The target was a YCII-related domain-containing protein from Bradyrhizobium, possibly represented by a single domain, with the sequence: MAVLLVMDHTGDTRQHFDPNDSEQLAWANAHFNELTADGYTAAVRRSSGEAALIRTLDPTADETLFYPRLVGG

The starting design was a 79-residue minibinder with the sequence: SNIQLWAANLGGGKALVIIASPDEVRLADVTVDDDRRTLNIRIPQVGEPLSKRDEDRVRDFARSINGSPDYRATITYVQ

The two are predicted to dock like this:
């Protein structure tokens, strides 16, 4: 079970999906693309605890985090 | 400095804080100790520590998202 965790000024939402289920994975990929097109930055937490920015969904990641893109600089 | 802060409330006295800058992101874990009136903020040690100003912003942000303006906030850098 994996989760997409979306954070913004209104709070946070969590959407779970099974990456071994092809329909749920397809949904997760589409949702990832919608969020990034809508201006969210995506990141994953590595097993070490470190974070990395990503541009495409990593189906092996347990958590994928989205937060609004820094505008301006 | 140039950081942005975002949070998710995980329940059970825990929150996840994203510390974002133009060139890196860190994920801090915040836990609440109501008995000691303390917020424990664990930040991954990735390169140099945050500046004192940015640390103050993180502490203030944690108090704000927990609704605990009078709590002590303690930062620990973790490997």
């Amino acid at each position: 079970m994996a989760v997409l965790l979306v954070m913004d000024h209104t709070g946070d939402t969590r959407q779970h999906f099974d990456p071994n289920d092809s329909e749920q994975l397809a949904w997760a990929n589409a949702h990832f693309n919608e969020l990034t097109a809508d201006g969210y930055t995506a990141a994953v937490r590595r097993s070490s605890g470190e974070a990395a920015l990503i541009r495409t969904l990593d189906p092996t990641a347990d958590e994928t985090l989205f937060y609004p893109r820094l505008v301006g600089g | 400095s140039n950081i942005q802060l975002w949070a998710a409330n995980l329940g059970g006295g825990k929150a996840l804080v994203i510390i974002a800058s133009p060139d890196e992101v860190r994920l801090a874990d915040v836990t609440v100790d109501d008995d000691r009136r303390t917020l424990n903020i664990r930040i991954p040690q990735v390169g140099e520590p945050l500046s004192k100003r940015d640390e103050d912003r993180v502490r203030d942000f944690a108090r704000s998202i927990n609704g605990s303006p009078d709590y002590r906030a303690t930062i620990t850098y973790v490997q």

The site lay across several target strands and their adjoining loops. It combined hydrophobic side chains, including L5, M7, A51, L53, L65, Y67 and L70, with charged ones, including D12, R14, R45 and E50. The binder met this surface mainly through its first three strands. Structures and binding outcomes alike were computed, with nothing measured in the laboratory. Each variant carried one mutation and was compared with the incumbent, the best design up to that point.

The first mutation, L16E, placed a glutamate in the binder's second strand, where leucine had rested against target L65. According to the prediction, this variant bound the target less well than the starting design. It could not be placed on the target with confidence, so its contacts were unknown. A likely reason was that a carboxylate is costly to strip of water, and a leucine partner offers it no hydrogen bond in return.

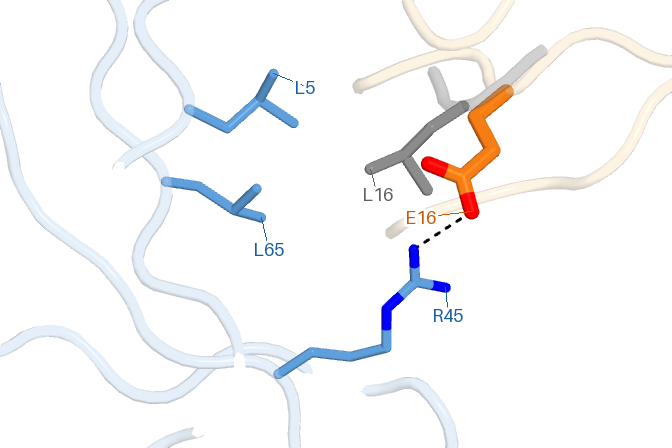
Binder mutation L16E with target L5, R45 and L65, showing the old side chain in gray, the new one in orange and the target's residues in blue. These views use one predicted model apiece and draw its polar contacts as dashes; the text goes by what most predictions agree on, which may be fewer bonds.

In the same strand, I18Q replaced an isoleucine that touched target M7, L65 and Y67. Introduced into the incumbent, the mutation impaired predicted binding and was discarded. No reliable bound arrangement emerged. Glutamine is not far from isoleucine in size, which suggested that its polar amide was the difficulty among these largely nonpolar neighbours.

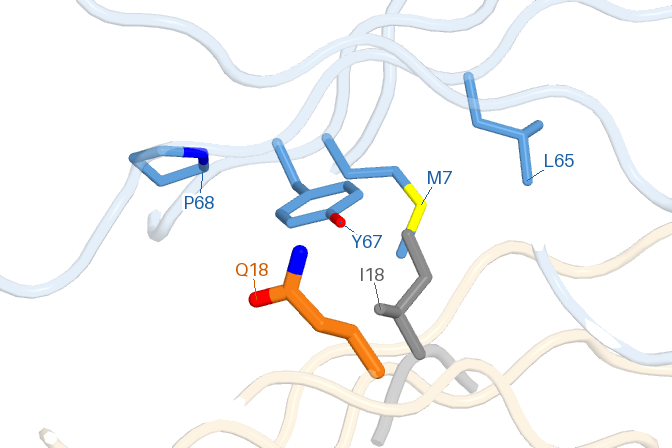
Binder mutation I18Q with target M7, L65, Y67 and P68.

L10D altered a leucine in the binder's first strand that only grazed target R14. Binding was expected to deteriorate, and the starting design remained the incumbent. Although an aspartate might in principle pair with that arginine, the variant had no dependable position on the target. So slight an original contact did not explain the loss, though aspartate's poor fit to strand structure may have contributed.

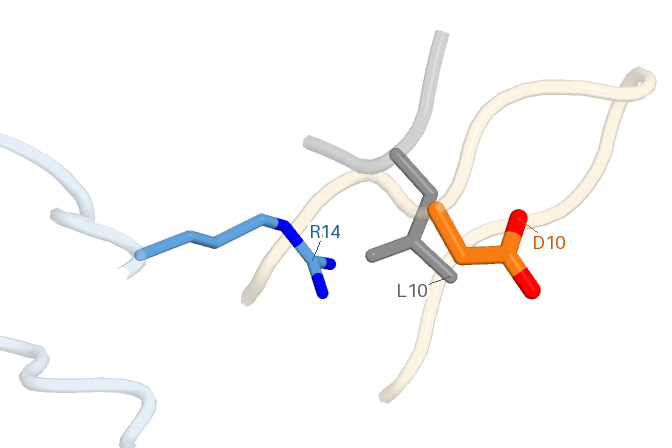
Binder mutation L10D with target R14.

L16D returned to the binder leucine lying against target L65, this time substituting aspartate. The prediction had this variant binding more weakly than the incumbent, and it was set aside. Its placement was again uncertain. Since acidic side chains of both lengths had fared worse, the likelier cause was the exchange of a hydrophobic surface for a charge.

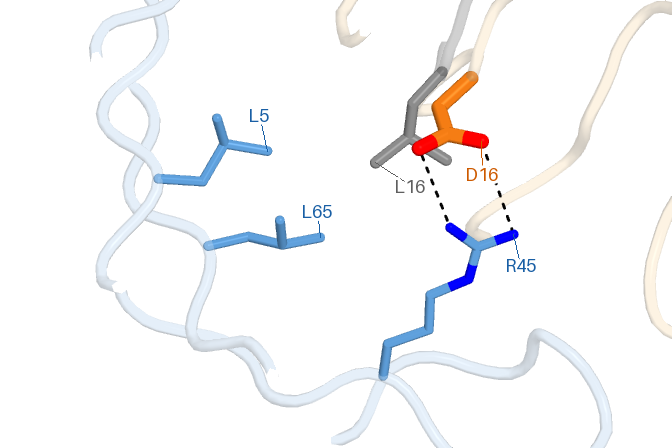
Binder mutation L16D with target L5, R45 and L65.

In the binder's fourth strand, P44V replaced a proline that made only marginal contact with target G49. This mutation boosted computed binding, and the variant became the incumbent. The valine settled against target G49 and E50, while contacts from binder I18 to target L65 and from binder V46 to target E50 dropped away. Valine favours strands and has the backbone NH that proline lacks, so the gain may have reflected a more regular strand as well as closer contact.

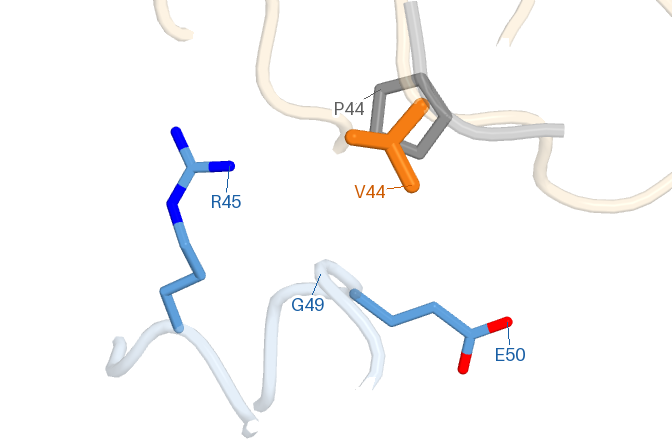
Binder mutation P44V with target R45, G49 and E50.

D29N changed an aspartate in the binder's third strand that formed a salt bridge with target R45. For this variant, modelled binding deteriorated, so the aspartate was kept. The asparagine made only glancing contact with the arginine. Because it preserved nearly the same shape while removing the charge, the comparison pointed to the ion pair as the useful feature.

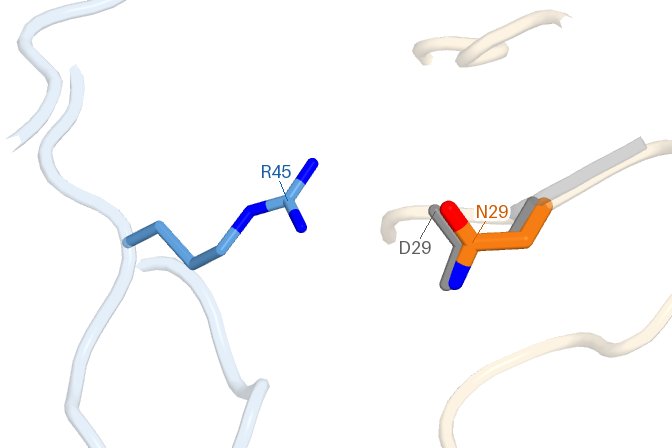
Binder mutation D29N with target R45.

Nearby in the third strand, L27V shortened a leucine that lay against target R45, A51 and L65. The variant was predicted to bind better than the incumbent, and the mutation was carried forward with P44V. Of those partners, the valine retained only R45. Elsewhere, binder L16 shifted from target L65 to M7, binder I18 regained target L65, and binder V46 regained target E50. A compact, strand-favouring side chain may have let the surrounding residues seat more comfortably, even though it touched less of the target itself.

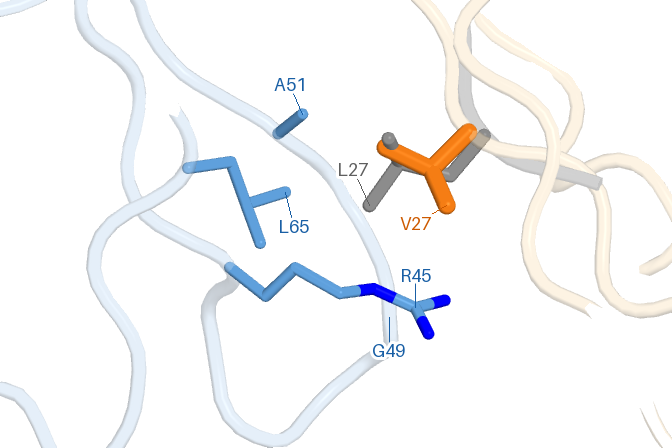
Binder mutation L27V with target R45, G49, A51 and L65.

A8K introduced a lysine into the binder's first strand, where alanine had nestled against target L5, M7 and D12. Swapped into the incumbent, it severely impaired predicted binding and was rejected. No trustworthy complex was obtained. The space that accommodated a methyl group probably could not accept a long, charged side chain, whatever attraction target D12 might have offered.

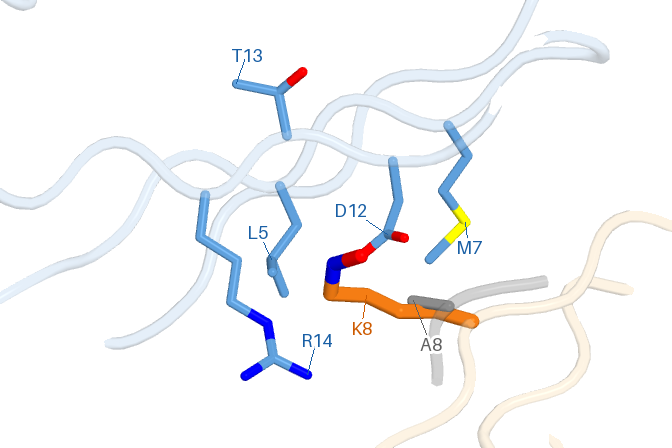
Binder mutation A8K with target L5, M7, D12, T13 and R14.

V27Q exchanged the recently adopted binder valine, which touched target R45, for glutamine. Binding was expected to deteriorate sharply, and the valine stayed. The variant's position on the target could not be resolved. Both leucine and valine had supported an interface here, which suggested a need for a nonpolar side chain, perhaps to lie along the aliphatic stem of the arginine.

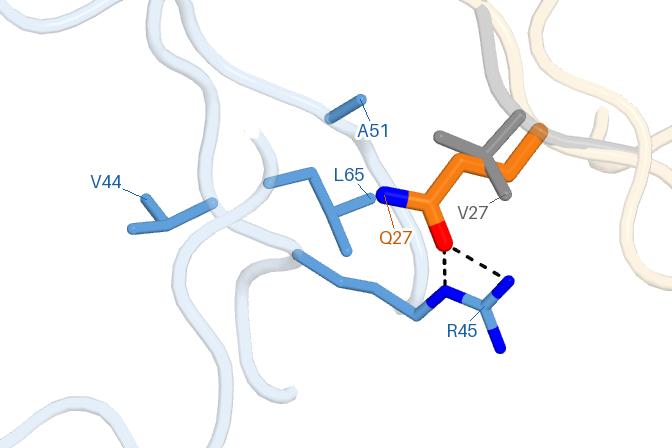
Binder mutation V27Q with the target's V44, R45, A51 and L65.

N9Y put a tyrosine in place of a first-strand binder asparagine that was joined to target D12 and R14 by backbone hydrogen bonds. According to the prediction, this variant bound far worse than the incumbent, and it was dropped. It yielded no convincing bound arrangement. Backbone bonds do not require a particular side chain, so the contacts alone did not explain the result. The bulky ring may have hindered the close approach that those bonds needed.

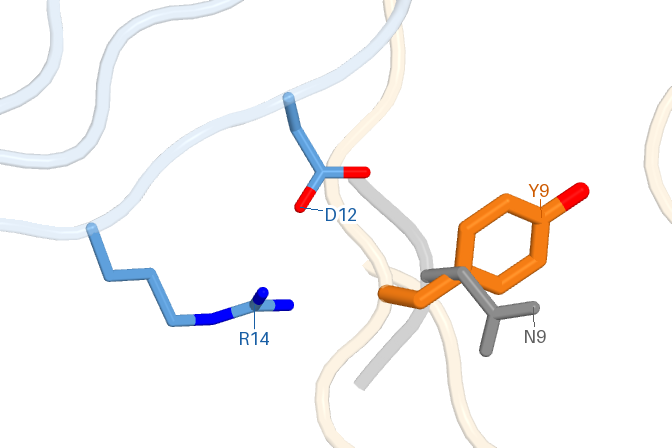
Binder mutation N9Y, laid onto the earlier design's pose, with target D12 and R14.

I18V trimmed one carbon from the binder isoleucine that contacted target M7, L65 and Y67. The mutation strengthened modelled binding and joined P44V and L27V in the incumbent. The valine kept target M7 and Y67, while binder L16 took up target L65 again and binder W6 recovered a contact with target M7 seen in the starting design. Taken with I18Q, this suggested that the position needed to stay hydrophobic, but that a little less bulk helped its neighbours fit.

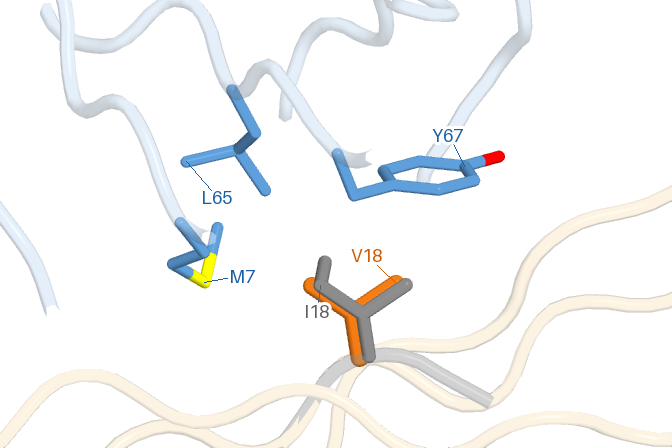
Binder mutation I18V with target M7, L65 and Y67.

P22R replaced a proline in a binder loop that leaned on target L70. For this variant, predicted binding persisted essentially unchanged, and the incumbent was retained. The arginine only brushed the target leucine. Close contact from this loop therefore seemed dispensable, perhaps because binder Q4 also reached target L70.

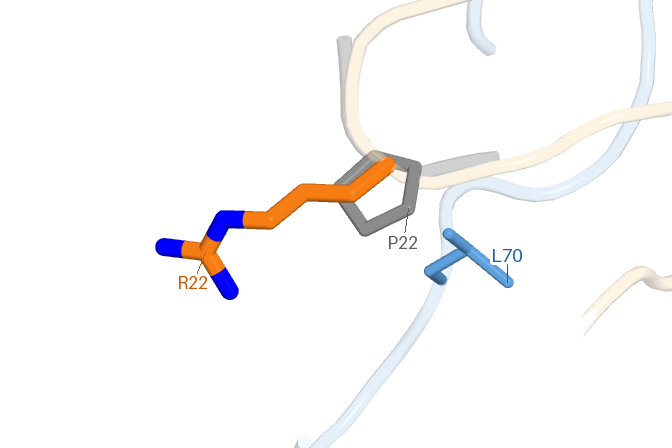
Binder mutation P22R with target L70.

W6L substituted leucine for the binder's first-strand tryptophan, which spanned target M7, D8, H9, Y67 and P68. The variant was computed to bind far more weakly than the incumbent and was not kept. Yet the leucine touched all the same residues, and binder Q4 even gained a hydrogen bond to the backbone of target P68. The identity of the partners thus did not account for the loss. Presumably the broad, flat indole covered this patch more fully than a smaller aliphatic group could.

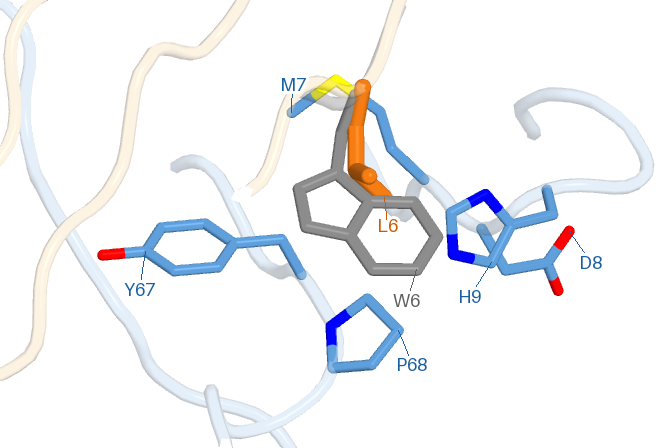
Binder mutation W6L with target M7, D8, H9, Y67 and P68.

R42S changed an arginine in the binder's fourth strand that had no persistent contact with the target. Placed in the incumbent, the mutation improved predicted binding and was carried forward with the three valine substitutions. The serine made no lasting contact either, so the interface offered no direct explanation. An effect on the binder's overall charge or local conformation was possible but remained conjecture.

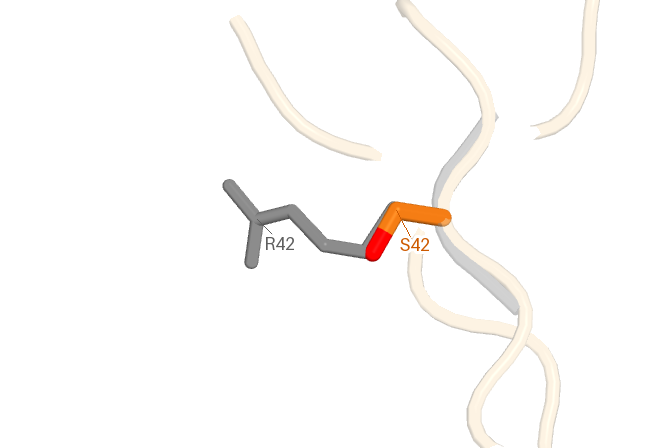
Binder mutation R42S, with no target residue near enough to be drawn.

D29W put a tryptophan in place of the binder aspartate paired with target R45. Binding was expected to deteriorate greatly, and the incumbent stood. The variant could not be positioned reliably. Like asparagine, tryptophan removed the charge needed for the salt bridge, and its bulk may have added a steric penalty.

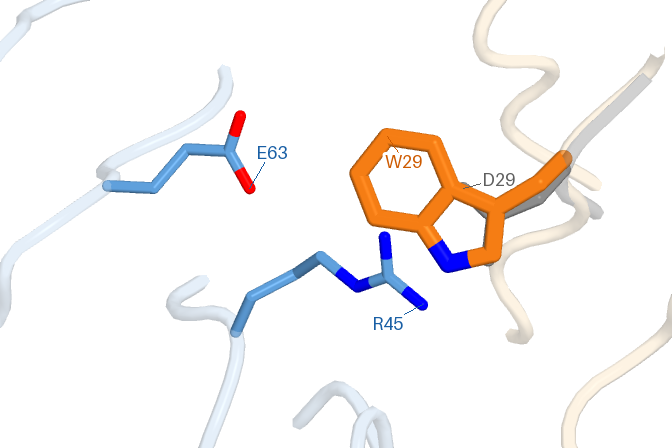
Binder mutation D29W, laid onto the earlier design's pose, with target R45 and E63.

A8G removed the methyl group with which binder A8 met target L5, M7 and D12. According to the prediction, this variant bound far worse than the incumbent, so the alanine was retained. The glycine scarcely reached those residues, and a new contact between binder L16 and target L5 evidently did not compensate. Glycine probably left a gap and made the strand more flexible. Together with A8K, the result suggested a space closely matched to alanine.

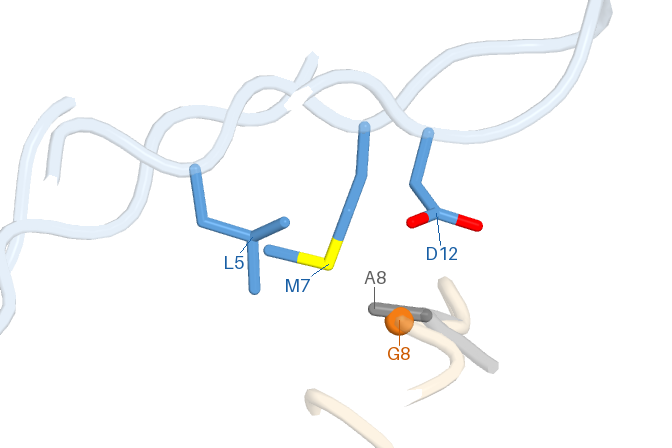
Binder mutation A8G with target L5, M7 and D12.

The best design overall combined I18V, L27V, R42S and P44V. It was predicted to bind far better than the starting design, and its interface was modelled with confidence. Its sequence was: SNIQLWAANLGGGKALVVIASPDEVRVADVTVDDDRRTLNISIVQVGEPLSKRDEDRVRDFARSINGSPDYRATITYVQ

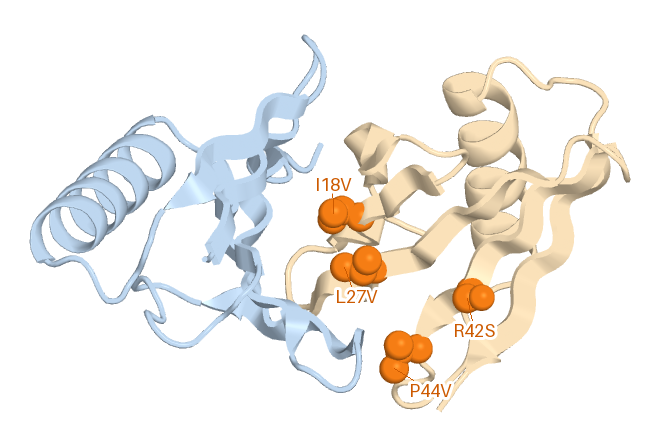
The whole final complex, with the target in pale blue, the binder in pale orange and the side chains that differ from the start as orange spheres.

Taken together, the predictions favoured a binder whose first strand fitted the target closely. This meant a large aromatic side chain at binder position 6, against target M7, D8, H9, Y67 and P68, and an alanine at position 8, against target L5, M7 and D12. It also meant keeping binder N9, with its backbone hydrogen bonds to target D12 and R14. Across the other strands they favoured hydrophobic side chains: leucine at binder position 16 near target M7 and L65, and compact valines at position 18 against target M7 and Y67, at 27 against target R45, and at 44 against target G49 and E50.

The predictions also favoured aspartate at binder position 29, to pair with target R45, and serine over arginine at 42 for reasons that remained unclear. Binder position 22 tolerated arginine, while binder Q4, A20, V25 and V46 contributed contacts but were never varied. The changes to avoid on the binder, on this computed evidence, were acidic residues at 10 or 16, a polar side chain at 18 or 27, a bulky ring at 9, loss of the charge at 29, a smaller aliphatic residue at 6, and either a long side chain or none at 8.